# Nanobody substitutions against an IS200/IS605 family transposase

Target, an IS200/IS605 family transposase from unclassified Candidatus Dependentiae: MYSKLYYHVVWKTKNKEPNIKNEFKKDLYLYIGQIIKTKGWHLIAIGGIENHVHILVQIEPQNTVSDLVCKIKSNSSRFIKLNFDPNFAWQEGYGVLTIDRHSVKRIKNYILNQEEHHKINI

Starting nanobody, numbered sequentially along the chain: QVQLVESGGGLVQAGGSLRLSCAASRRTSSSYSFAWFRQAPGKEREFVAKIGYSGRYKTYGDSVKGRFTISRDKGKNTVYLQMDSLKPEDTAVYYCAAQSIIYLGFDESKIQYWGQGTQVTVSS

Predicted complex (target, then binder):
């Protein structure tokens, strides 16, 4: 028996502050990917702009999205504070949607093109 | 990939000073933290000092605290170890090490890159 559980998760900077700076955005995304990998989960896509982050992730049935988000937020906030911005914080809460496997490619592309999507919609 | 090249080693009298340099090539994928280790013949490799990406976070081994100072250059691709009040016990090969800042802490068992080492010899 197998399971393929896909989640699209979104969270924001505290008060929507645009403080995910280009200086460290790549390092932040790689760090989040490392957290996900150490938990045995699979990161399919990560993206966002200066005030929020999207991930598409595959997790196992015994894991919860709330535990994943808690681990990511606590560790990545500390990572940013220690290396780049001591005042950085995430907003409490997150959005999550289940993604059927036939939509994975479309959602992946949406996530990877977040800067372009925001330029078009502005 | 990062290549690390140490320089500045040599022979020095006890009580003297020496400054080691570590020049790093930069990959575009992430930023790095740096450390110095040393190994004397027949002994295990010993942690000397580490410095974070910002340059503000520094840690020293107990045997060198107060005598050695780690720093890094603007642009953050060159790391220095200023060694003062040198003792014969400081005689060792000194290695520069680097690890991407995406790893939590500086886990010595997971260091990504090592230099070839530079010899420091302190005569009595």

All structures, and the effects of all sequence changes, are computed rather than measured.

## Around the target's D27 and F84

In the binder's CDR1, S31 hydrogen-bonds to target D27, while T28, like Y57 in CDR2, has no lasting contact. How do T28S, S31K and Y57V together alter recognition?

Predicted recognition improves greatly, and this mutant becomes the parent. K31 forms a salt bridge with target D27, hydrogen-bonds to the E23 backbone and rests against F84. V57 grazes target L82, and S28 makes no contact. A positive charge beside an acidic patch plausibly helps, though its share is not isolated.

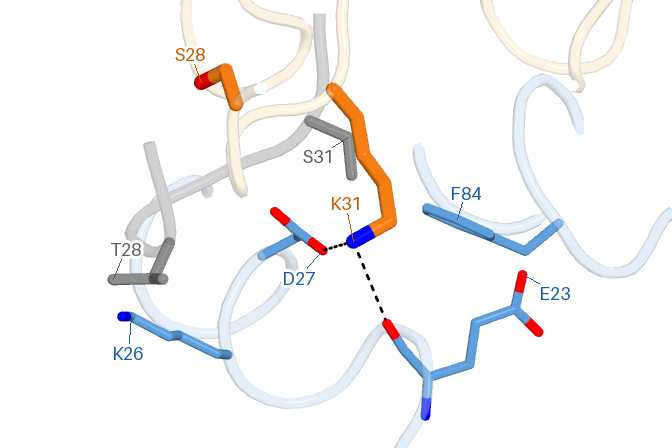
S31K and T28S near target E23, D27 and F84, with old side chains gray, new ones orange and target residues blue. Dashes in these pictures mark polar contacts in a single prediction; only those that persist from model to model count as bonds in the text.

Binder K31 pairs with target D27, Y53 lies against F84, and Y103 against Q34. Do K31R, Y53N and Y103W make association less stable?

Yes, predicted stability falls sharply, and no reliable pose emerges. Arginine keeps the charge, so charge alone cannot preserve this interface; losing the ring at 53 may matter.

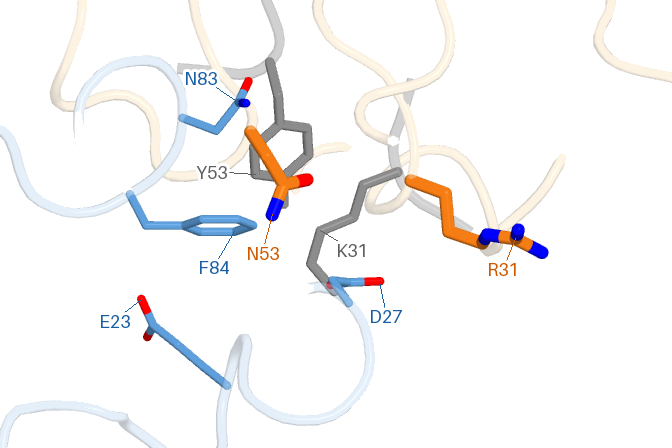
K31R and Y53N near target E23, D27, N83 and F84.

## The target's helix from D27 to T38

Binder R56 touches target P86, V57 grazes L82, and L104 meets Y31, I35 and T38. Do R56N, V57E and L104P weaken binding?

No, predicted binding looks unaffected, and the parent stays. N56 loses contact, E57 rests on target L82, and P104 meets Y31, Q34 and I35. Proline may supply enough nonpolar surface to replace leucine here.

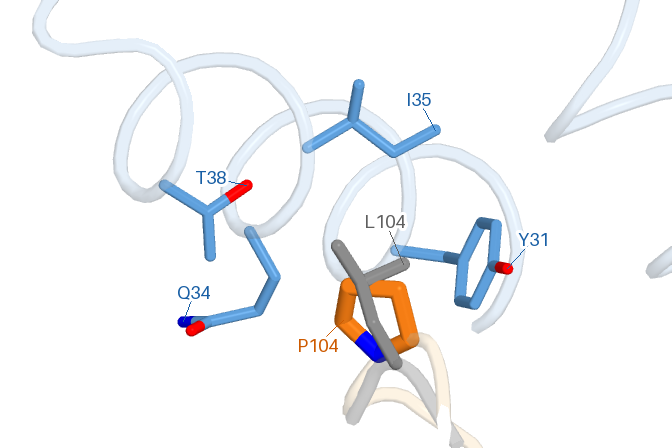
L104P beside target Y31, Q34, I35 and T38.

Binder Y53 touches target F84, I101 sits against F79, N83 and F84, and I102 against D27 and L30. Should a mutant with Y53R, I101Y and I102R bind worse than the parent?

Yes, it is predicted to bind far worse, with no dependable pose. Two new charges and a bulkier residue at 101 probably suit this largely hydrophobic surface poorly.

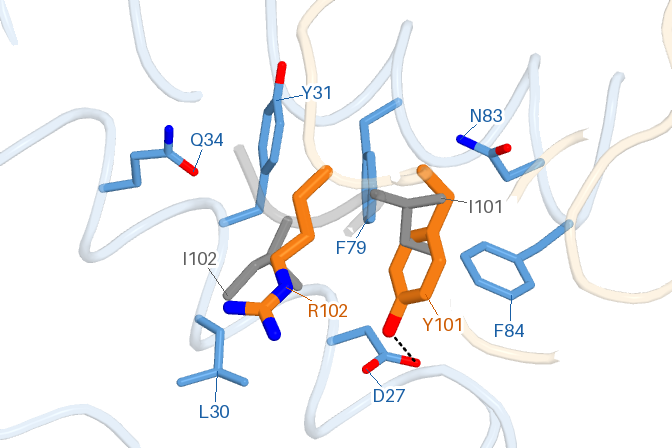
I101Y and I102R among target D27, L30, F79 and F84.

Binder S54 hydrogen-bonds to the target's L82 backbone, I101 covers F79, N83 and F84, and Y103 touches Q34. How do S54H, I101V and Y103W alter recognition?

Predicted recognition worsens greatly, leaving the pose uncertain. Histidine may crowd the target backbone, and valine may underfill isoleucine's place. Y103W has now appeared in two poor mutants, but never alone.

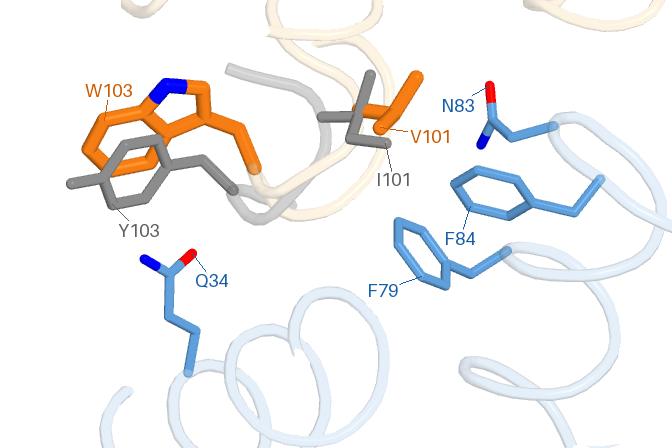
I101V and Y103W near target Q34, F79, N83 and F84.

Binder I102 contacts target D27 and L30, while G55 and E108 have no persistent contact. Do G55S, I102F and E108P make association less stable?

No, association is predicted to become more stable, and this mutant becomes the parent. F102 additionally reaches target Y31 and F79, while S55 and P108 stay clear. The pose shifts: binder Y53 and S54 form backbone hydrogen bonds with target N83, and Y103 leaves Q34. The larger ring may fill the space between the target's helices better, although the other substitutions could contribute.

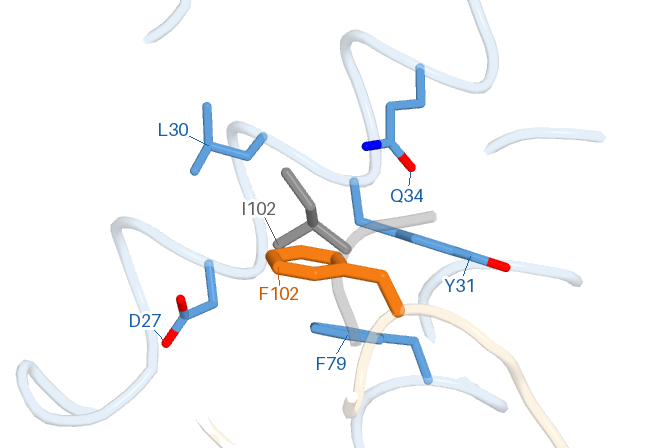
I102F among target D27, L30, Y31 and F79.

## Across the target's helices and the loop after F84

Binder Y53 contacts target N83 and F84, V57 meets L82, F84 and P86, and F102 lies among D27, L30, Y31 and F79. Do Y53H, V57K and F102L weaken binding?

Yes, predicted binding is much weaker, and the pose is unresolved. Smaller side chains at 53 and 102 may lose packing, while lysine brings charge to a nonpolar contact.

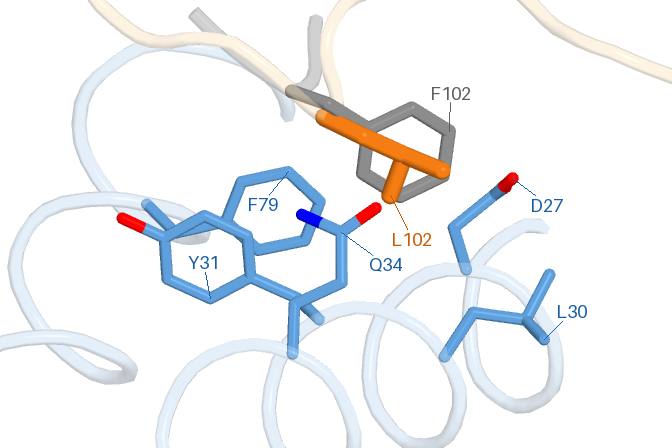
F102L beside target D27, L30, Y31 and F79.

Binder K31 and R56 form salt bridges with target D27 and D85 respectively, and F102 lies between the helices. Should a mutant with K31S, R56D and F102I bind worse?

Yes, far worse by prediction, with no trustworthy pose. Both salt bridges become impossible, and D56 may repel target D85. Isoleucine served at 102 earlier, so its return need not be the main cause.

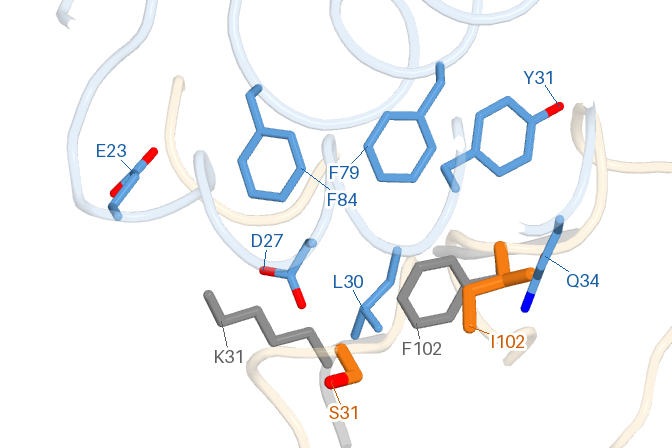
F102I and K31S, laid onto the parent's pose, near target E23, D27, Y31 and F79.

Binder Y53 touches target N83 and F84, F102 touches D27, L30, Y31 and F79, and G105 brushes R78 and L82. How do Y53T, F102Y and G105D alter recognition?

Recognition is predicted to worsen greatly, and no clear pose appears. Possible costs include the lost ring at 53, a buried hydroxyl at 102 and crowding at 105.

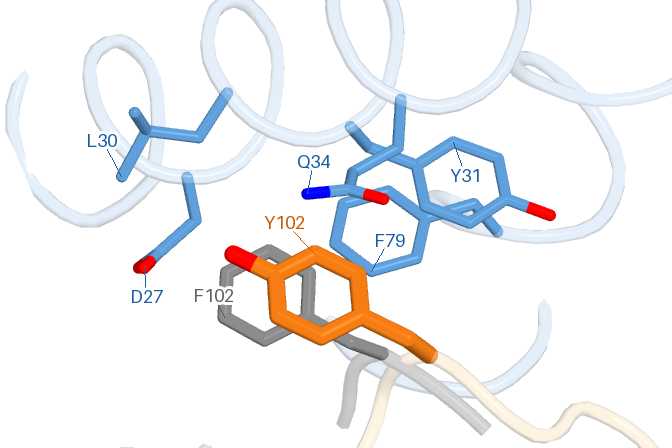
F102Y beside target D27, L30, Y31 and F79.

Binder Y53 and S54 engage target N83 and F84, while L104 now rests on Y31, R78, F79 and L82. Do Y53W, S54G and L104Y make association less stable?

Yes, predicted stability drops steeply. W53 still touches target F84 and G54 keeps its backbone bond to N83, but Y104 has no lasting contact. Binder K31 and I101 also lose hydrogen bonds to target E23 and N83 respectively. Tyrosine may be too bulky for a site that accommodates leucine and, in the earlier pose, proline.

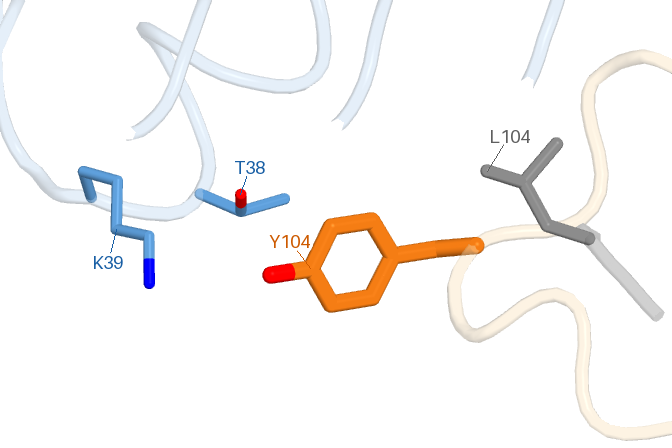
L104Y near target T38 and K39, with the old binder laid onto the new pose.

Binder V57 meets target L82, F84 and P86, I101 contacts D27, F79, N83 and F84, and F102 lies between the helices. Do V57I, I101Q and F102L weaken binding?

Yes, predicted binding weakens greatly, without a credible pose. V57I is conservative, so polar glutamine against the target's aromatic rings and the smaller residue at 102 are likelier suspects.

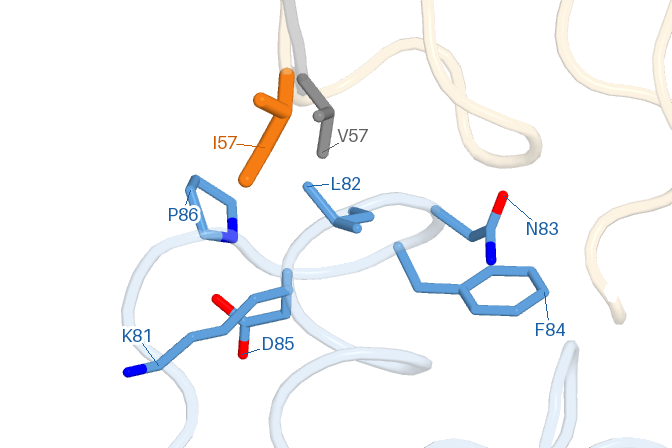
V57I, laid onto the parent's pose, near target L82, F84 and P86.

## The binder's loops and the target's E23 and N83

Binder F34 in CDR1, K58 in CDR2 and Q99 in CDR3 make no lasting target contact. Should a mutant with F34M, K58A and Q99I bind worse?

No, it is predicted to bind better, and it becomes the parent. The new residues also stay off the target, so their contacts do not explain the gain. They may reposition the loops: binder S54 gains hydrogen bonds to target E23 and the N83 backbone, and S55 to the L82 backbone. Meanwhile, S54 leaves target F84, and Y53 loses its bond to N83.

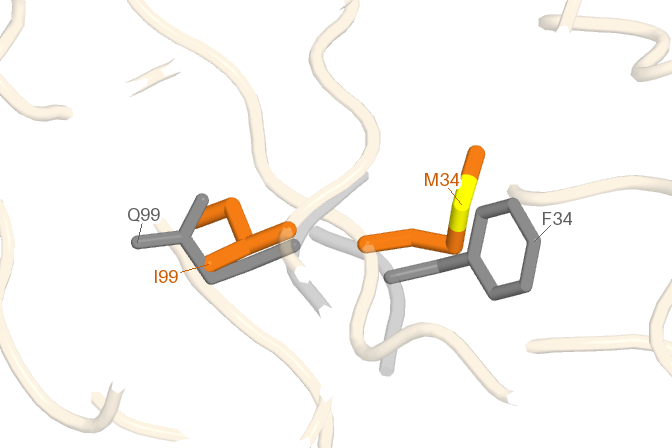
F34M and Q99I, with no target residue close enough to be drawn.

Binder K31 engages target E23, D27 and F84, V57 touches P86, and F102 meets D27, L30, Y31 and F79. How do K31S, V57D and F102I alter recognition?

Predicted recognition is far poorer, and the pose is undetermined. K31S and F102I again accompany a large loss, suggesting that the salt bridge, the ring or both matter. D57 might also be unwelcome near target D85, though E57 was tolerated in an earlier pose.

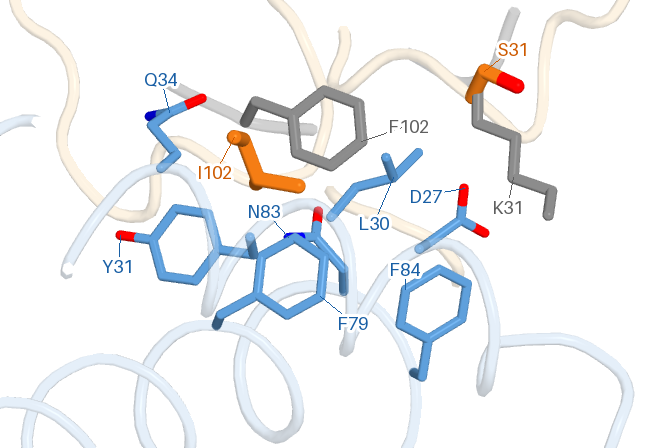
F102I and K31S, laid onto the parent's pose, near target D27, Y31, F79 and F84.

Binder K31 pairs with target D27, S54 hydrogen-bonds to E23 and N83, and S55 to L82 and N83. Do K31F, S54A and S55G make association less stable?

Yes, much less stable by prediction, with no convincing pose. Removing a charge and two hydroxyls probably strips away much of the polar anchoring.

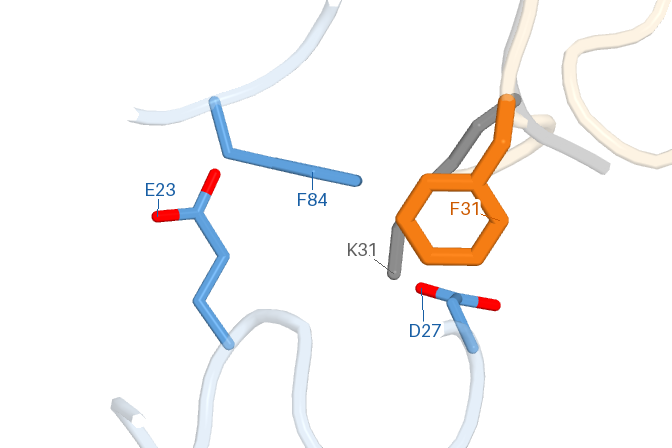
K31F, laid onto the parent's pose, near target E23, D27 and F84.

Binder S33 grazes target N83, G52 grazes L82 and N83, and S54 hydrogen-bonds to E23 and N83. Do S33K, G52D and S54A weaken binding?

Yes, predicted binding is far weaker. K33 only skims target N83, and D52 presses on L82. A54 touches F84 and keeps its backbone bond to N83 but loses E23. Binder K31 also loses its bond to E23, and S55 loses N83. Added bulk and the missing hydroxyl may unseat CDR2.

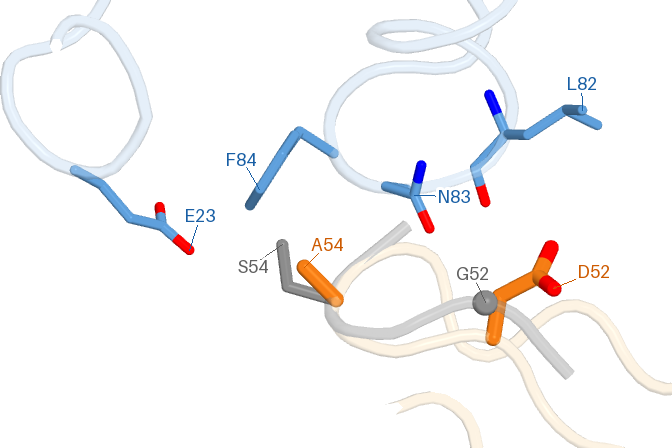
S54A and G52D near target E23, L82, N83 and F84.

## What the target wants from a binder

The best design carries T28S, S31K, F34M, G55S, Y57V, K58A, Q99I, I102F and E108P, and is predicted to bind far better than the start.

Final sequence: QVQLVESGGGLVQAGGSLRLSCAASRRSSSKYSMAWFRQAPGKEREFVAKIGYSSRVATYGDSVKGRFTISRDKGKNTVYLQMDSLKPEDTAVYYCAAISIFYLGFDPSKIQYWGQGTQVTVSS

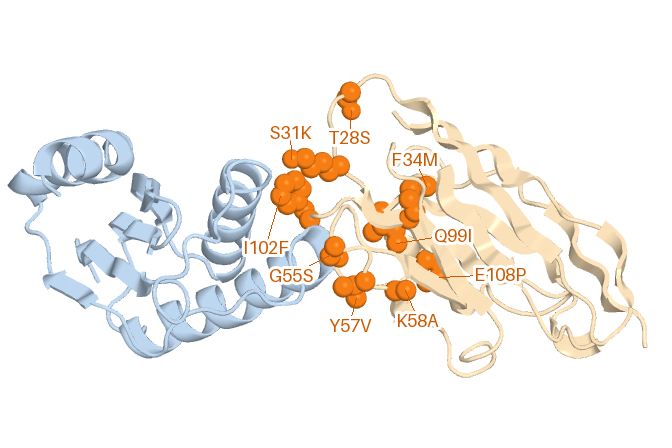
The final complex, with the target pale blue, the binder pale orange and side chains that differ from the start as orange spheres.

The predictions favor a hydrophobic CDR3: I101 against target F79 and F84, F102 among L30, Y31 and F79, and L104 against R78, F79 and L82. Beside it, they favor lysine at binder 31, pairing with target D27 and reaching the E23 backbone. In CDR2, they favor Y53 against target F84, V57 against P86, and small hydrogen-bonding serines at 54 and 55 that engage E23 and the L82–N83 backbone.

They disfavor polar or charged replacements at binder 101 and 102, extra bulk at 52, 54 or 104, and loss of K31, Y53 or the S54 hydroxyl. Because every mutant combines substitutions, these preferences remain inferences.